Biochemist: The target is a 4Fe-4S ferredoxin-type domain-containing protein.

Target sequence: MKMAKYKLQADVKKCIGCHSCEIACKQEFHLPVGPMPIRVVKIGPRMINGGLRTDYVPVFCKHCEDAPCIRACPEHALYKRPDGIVMVNKEKCIGCQLCIDACPINAPQFNPELGKIELCNLCAHRIEKGEKPLCVLVCPARCLYFGETTEVNKKMQEIKVKDVFNFK

Starting minibinder: QEAKRELKIYIHIFLEQNGLGDNEEILQALLSKKNISRFLELLKQGNYEKIAEEFLKISKKYNYEELSEEFIKQIVEFLSYFVQ

Modelled complex:
């Protein structure tokens, strides 16, 4: 099995756009204005099926099995832990930002104060203590799911089946 | 470059909303630097038919049946809002 041990995933239909996850993450990792390892993107308003719709989508690193950000890094600053979490070695990072463009979802974030890349690490310091990522804990809509990859995949498939029934 | 990054996110969000955002191989193929540049060019030209053709090529190449012709029509309609 090549999957990462842990997974963070959003049920995007539940997100209310409050940005609590962004703030909690920035405070936990002492980040300046700018980089947000989890960020909420607003889409809309737009007219869909005769009504105005605005959607909010939390965007964060997927810790890919074959990570294009790792392949793109000329200094090998991006690496994968044995548990599959993608990490940034800031001593090696030169701030070239090639990883941002290599990522299909632009998950890596540039920190202009350090001249280095920031990336969600699933709150490794918390999960090593058996705690959940802070973004999961603060989300009032409870739209963020964290756990072992197989359990999260099962949950998301259950949601996907329900959404197809209700959305199609 | 800002437009390219925004287009990547725009496409990704639509896929996530429709339960198609979890296939790494498809995401990396669709949202590659080369394909995003081409999609942005085609959007500026209003050539939605060519955009649909590019999505269909990727669907066939990776045998990804969830990216159907019907769904591709929905994606192209969604992308038309990007240029507004």
């Amino acid at each position: 099995m090549k999957m990462a041990k842990y997974k963070l995933q959003a049920d995007v239909k539940k997100c209310i756009g409050c940005h609590s996850c962004e703030i909690a993450c920035k405070q936990e990792f002492h980040l300046p204005v700018g980089p947000m390892p989890i960020r909420v993107v607003k889409i809309g308003p737009r007219m869909i099926n005769g009504g105005l719709r605005t959607d909010y989508v939390p965007v964060f690193c997927k810790h890919c099995e074959d990570a294009p950000c790792i392949r793109a890094c000329p200094e090998h600053a991006l690496y994968k832990r044995p548990d599959g979490i993608v990490m940034v070695n800031k001593e090696k990072c030169i701030g070239c930002q090639l990883c941002i463009d290599a990522c299909p979802i632009n998950a890596p974030q540039f920190n202009p104060e350090l001249g280095k890349i920031e990336l969600c690490n699933l709150c490794a310091h918390r999960i090593e203590k058996g705690e959940k990522p802070l973004c999961v804990l603060v989300c009032p809509a409870r739209c963020l799911y964290f756990g072992e990859t197989t359990e999260v995949n099962k949950k998301m498939q259950e949601i996907k089946v329900k959404d197809v029934f209700n959305f199609k | 470059q800002e437009a390219k990054r925004e287009l990547k996110i725009y496409i990704h969000i639509f896929l996530e909303q429709n339960g198609l955002g979890d296939n790494e191989e498809i995401l990396q193929a669709l949202l590659s630097k080369k394909n995003i540049s081409r999609f942005l060019e085609l959007l500026k030209q209003g050539n939605y038919e060519k955009i649909a053709e590019e999505f269909l090529k990727i669907s066939k190449k990776y045998n990804y049946e969830e990216l159907s012709e019907e769904f591709i029509k929905q994606i192209v309609e969604f992308l038309s809002y990007f240029v507004q």

Structural biologist: All structures and binding outcomes here are computed predictions, with no measured affinities behind them.

Biochemist: What do K8Y and Q17N do to the starting design?

Structural biologist: Predicted binding is greatly reduced. In the binder's first helix, K8 originally hydrogen-bonds to the backbone of target D101 and C103, and Q17 to target D55. The variant cannot be placed reliably, so neither its contacts nor the responsible mutation can be identified.

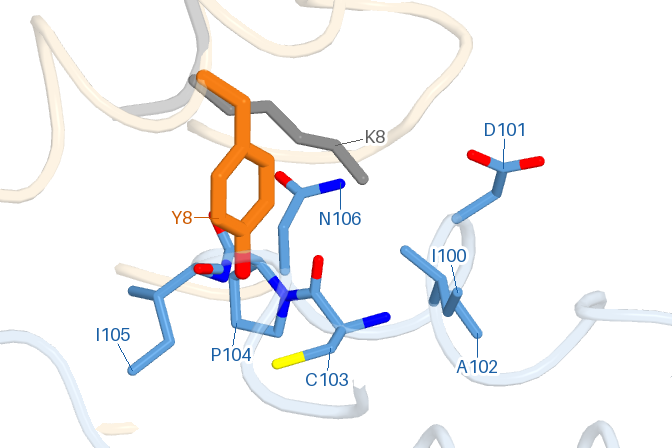
K8Y near target D101, C103 and P104, overlaid on the earlier pose, with the old side chain gray, the new one orange and target residues blue. These views use one predicted model apiece and draw its polar contacts as dashes; a bond that most other predictions lack is treated as absent in the text.

Biochemist: And Q28D, in the second helix?

Structural biologist: Predicted affinity is far lower. Glutamine hydrogen-bonds to the backbone of target D66 and rests against P68; with aspartate, the docking is uncertain. A shorter side chain that cannot donate a hydrogen bond plausibly suits this acidic neighborhood poorly.

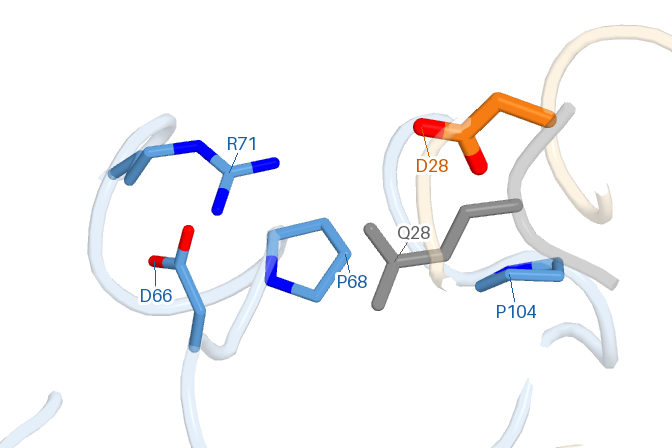
Q28D beside target D66, P68 and R71.

Biochemist: How about R5L with E16K?

Structural biologist: The modelled interface deteriorates sharply, leaving no dependable binding position. Binder R5 normally forms a salt bridge with target D101, and binder E16 with target K62. Removing one charge and reversing the other could each be costly.

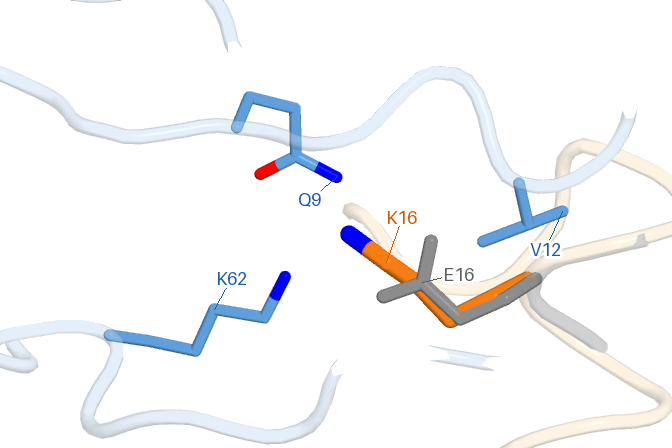
E16K overlaid on the earlier pose, near target Q9, V12 and K62.

Biochemist: What comes of H12F with Q45S?

Structural biologist: This is a much better predicted binder and becomes the best design so far. Histidine in the first helix contacts target I105, while phenylalanine also reaches V59 and K62. Neither residue at binder position 45 makes lasting target contact. The nonpolar ring's broader fit is the likelier explanation, although the mutations are not separated.

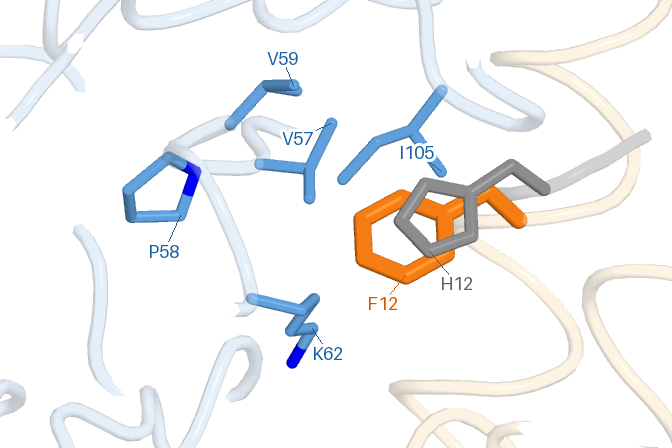
H12F among target V59, K62 and I105.

Biochemist: On that background, what about L31N?

Structural biologist: Predicted binding is improved, and the mutation is kept. Like leucine, asparagine in the second helix lies against target P104, but it also hydrogen-bonds to that residue's backbone, which probably helps. Elsewhere, binder Y81 gains contact with target R46.

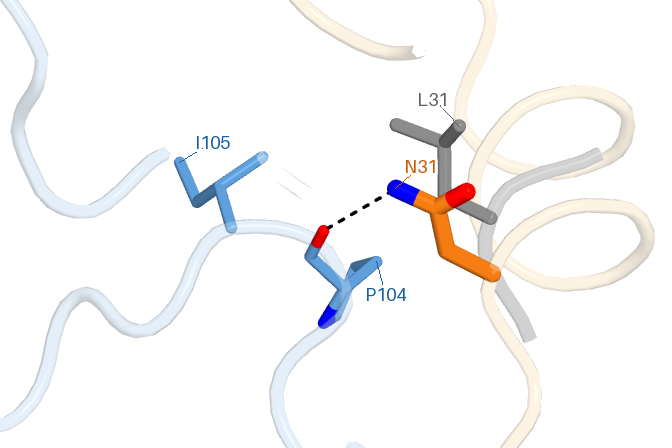
L31N beside target P104 and I105.

Biochemist: What happens on adding I9E, K33P and Y81E?

Structural biologist: Predicted affinity is higher, so all three carry forward. Binder E9 keeps isoleucine's contact with target V41, gives up I105 and forms a salt bridge with R39. Proline grazes target D101 and A102, where lysine had no stable contact, while E81 only brushes the target R46 that tyrosine leaned on. No single mutation can be credited.

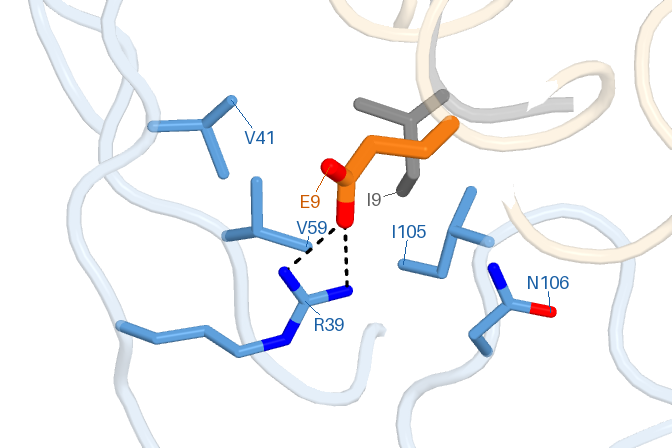
I9E near target R39, V41 and I105.

Biochemist: How does a design with R5G, E16D and Q17I compare?

Structural biologist: It is a much poorer predicted binder than the best design so far. Glycine retains only a backbone hydrogen bond to target N106, losing arginine's D101 salt bridge and Q97 hydrogen bond. The shorter D16 no longer reaches target Q9 or K62, and I17 trades target I43 for V57. The lost polar contacts may together explain the drop.

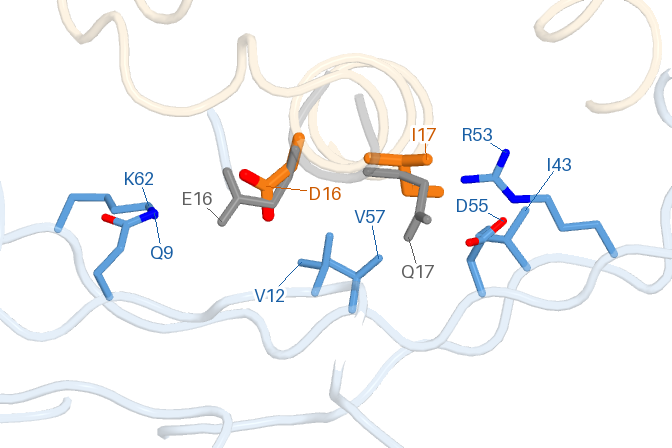
Q17I and E16D near target Q9, I43, D55, V57 and K62.

Biochemist: And K8H together with Q28F?

Structural biologist: The pair is predicted to be very harmful. Histidine keeps lysine's hydrogen bonds to target C103 and N106 but misses the backbone of I100 and D101. Phenylalanine lies against target C64, P68 and P104 without glutamine's bond to D66. Both losses suggest that reaching the target's backbone matters.

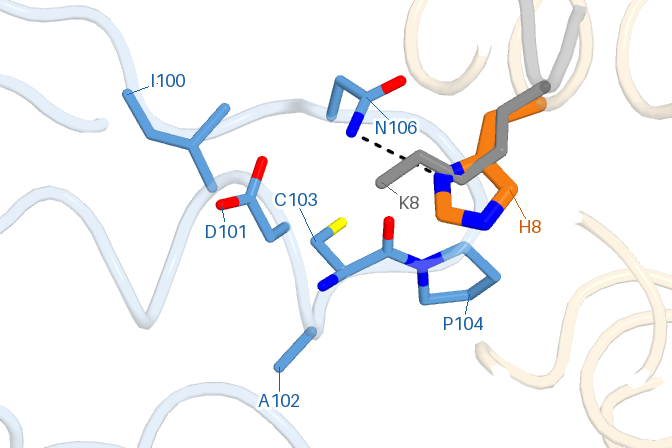
K8H beside target I100, D101, C103 and N106.

Biochemist: What does F78D do, over in the fifth helix?

Structural biologist: Predicted binding is strongly reduced. Phenylalanine covers target I43 and R46, whereas aspartate holds on to neither, despite the arginine's opposite charge. Binder Q17 gains a hydrogen bond to R46, but that apparently cannot replace a large nonpolar surface.

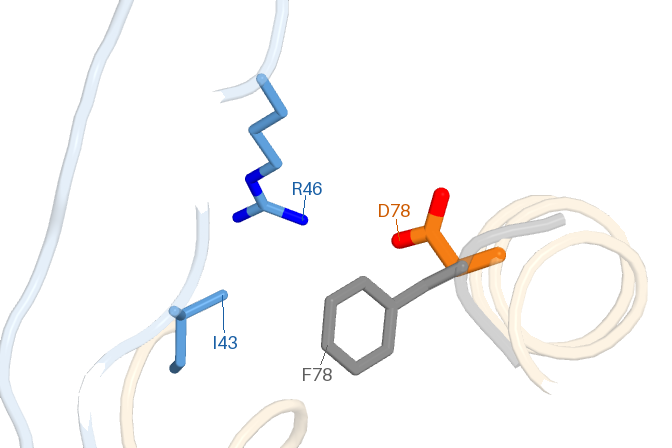
F78D near target I43 and R46.

Biochemist: What about I13L?

Structural biologist: Predicted affinity is lower. In the first helix, isoleucine nestles among target V41, I43 and V57. Leucine keeps I43 and V57 but exchanges V41 for D55, and neighboring contacts shift. Since the two are isomers, this nonpolar patch seems sensitive to where the side chain branches.

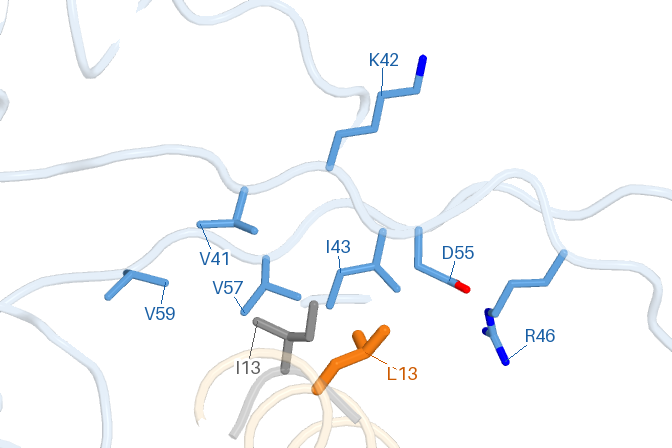
I13L among target V41, I43, D55 and V57.

Biochemist: How do Q1L, E16R and N31P fare?

Structural biologist: The modelled interface deteriorates greatly. Leucine loses the N-terminal glutamine's hydrogen bond to target D101. Arginine still bonds to target Q9 and adds the A10 backbone, but forfeits glutamate's salt bridge with K62. Proline touches target P104 without asparagine's hydrogen bond and may strain the helix. Any of these could contribute.

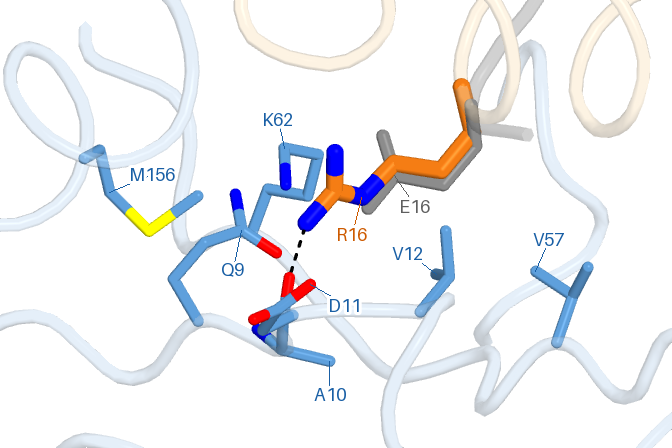
E16R near target Q9, A10 and K62.

Biochemist: And E9L alone?

Structural biologist: Predicted binding is essentially unchanged, so E9 stays. Leucine loses the salt bridge with target R39, keeps V41 and adds V59. Nonpolar contact can apparently substitute for the charge pair here.

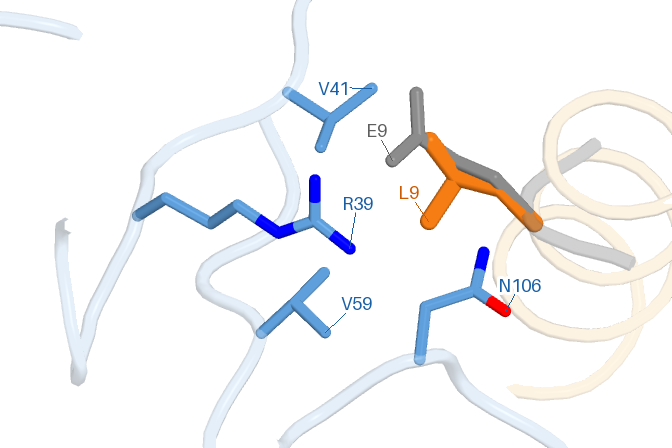
E9L near target R39, V41 and V59.

Biochemist: What is the effect of F14W with Q28M?

Structural biologist: The result is a poorer predicted binder. Either ring at binder position 14 only skims target R46. Methionine keeps contact with target P68 and P104 and adds C64, but lacks glutamine's bond to the D66 backbone. That loss fits the other position 28 designs, though tryptophan may contribute too.

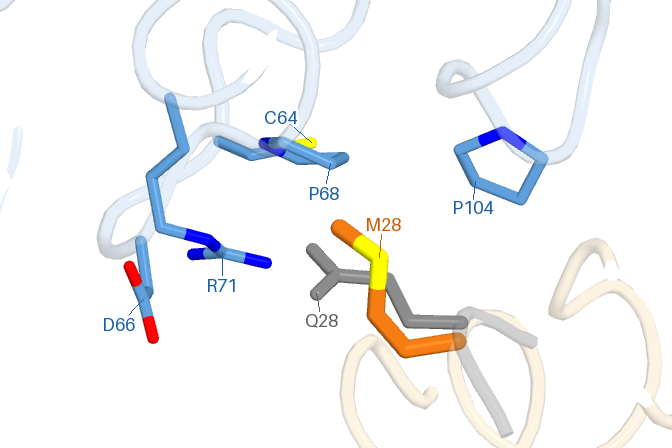
Q28M beside target C64, D66, P68 and P104.

Biochemist: How about F12Y and Q74E?

Structural biologist: Together they are predicted to be harmless but offer no clear gain, so neither is kept. Tyrosine preserves the ring's contacts with target V59 and I105 and hydrogen-bonds to K62. Binder E16 loses its salt bridge with that lysine, perhaps offsetting the new bond. Binder position 74 has no persistent target contact either way.

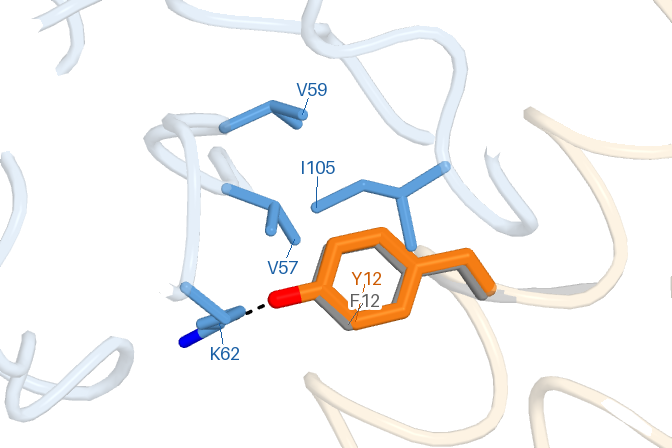
F12Y among target V59, K62 and I105.

Biochemist: And E81I?

Structural biologist: Predicted affinity is about the same, and E81 remains. Glutamate's faint contact with target R46 disappears, and binder F78 also loses touch with that arginine. This edge of the interface seems forgiving.

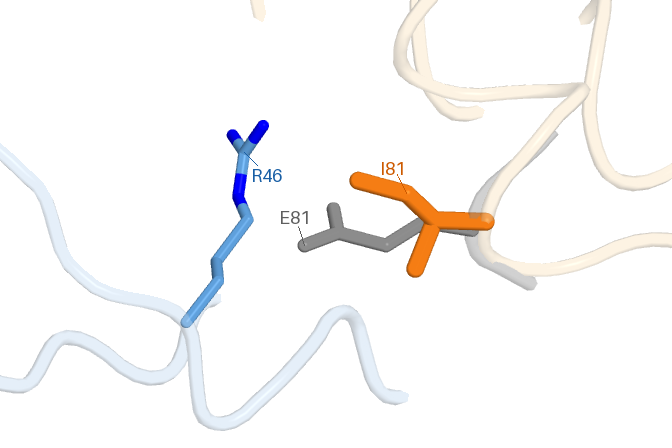
E81I near target R46.

Biochemist: What about Q1F, N31D and E81M?

Structural biologist: Predicted binding is severely reduced, with no trustworthy placement on the target. Phenylalanine cannot make glutamine's side-chain hydrogen bond to target D101, and aspartate cannot donate asparagine's to the P104 backbone. These are likelier causes than position 81, which tolerates isoleucine, but none is isolated.

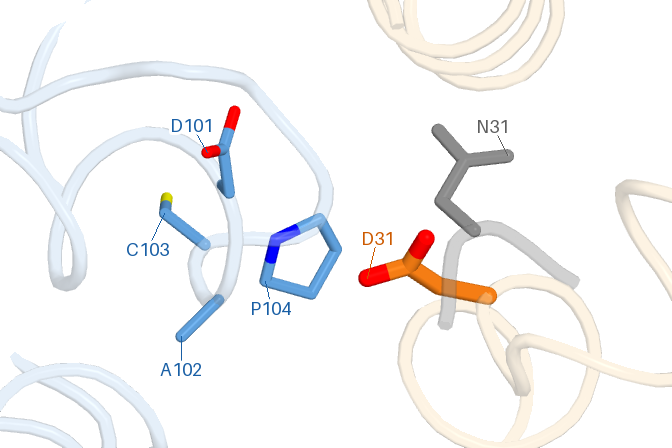
N31D near target D101, C103 and P104.

Biochemist: Which design is best overall?

Structural biologist: The one carrying I9E, H12F, L31N, K33P, Q45S and Y81E. It is a much better predicted binder than the start, with a confidently modelled interface.

Final sequence: QEAKRELKEYIFIFLEQNGLGDNEEILQALNSPKNISRFLELLKSGNYEKIAEEFLKISKKYNYEELSEEFIKQIVEFLSEFVQ

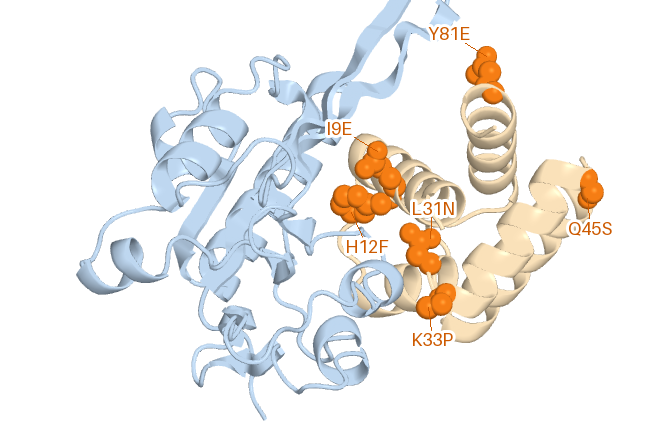
The final complex, with the target pale blue, the binder pale orange and side chains differing from the start as orange spheres.

Biochemist: So what does this target want from a binder?

Structural biologist: The predictions favor nonpolar contacts combined with hydrogen bonds to exposed target backbone. That means isoleucine at binder position 13 against target V41, I43 and V57, phenylalanine at 78 over I43, and probably phenylalanine or tyrosine at 12 against V59 and I105. Amide side chains suit binder positions 28 and 31, reaching the backbone of target D66 and P104.

They also favor keeping binder R5 and K8 as long, positive side chains around target D101, and binder E16 near target Q9 and K62, although those positions change only in combinations. Binder position 9 accepts glutamate or leucine, and 81 glutamate or isoleucine. The clearest things to avoid are aspartate at 28 or 78 and leucine at 13, with caution about any mutation that sacrifices a hydrogen bond to the target's backbone.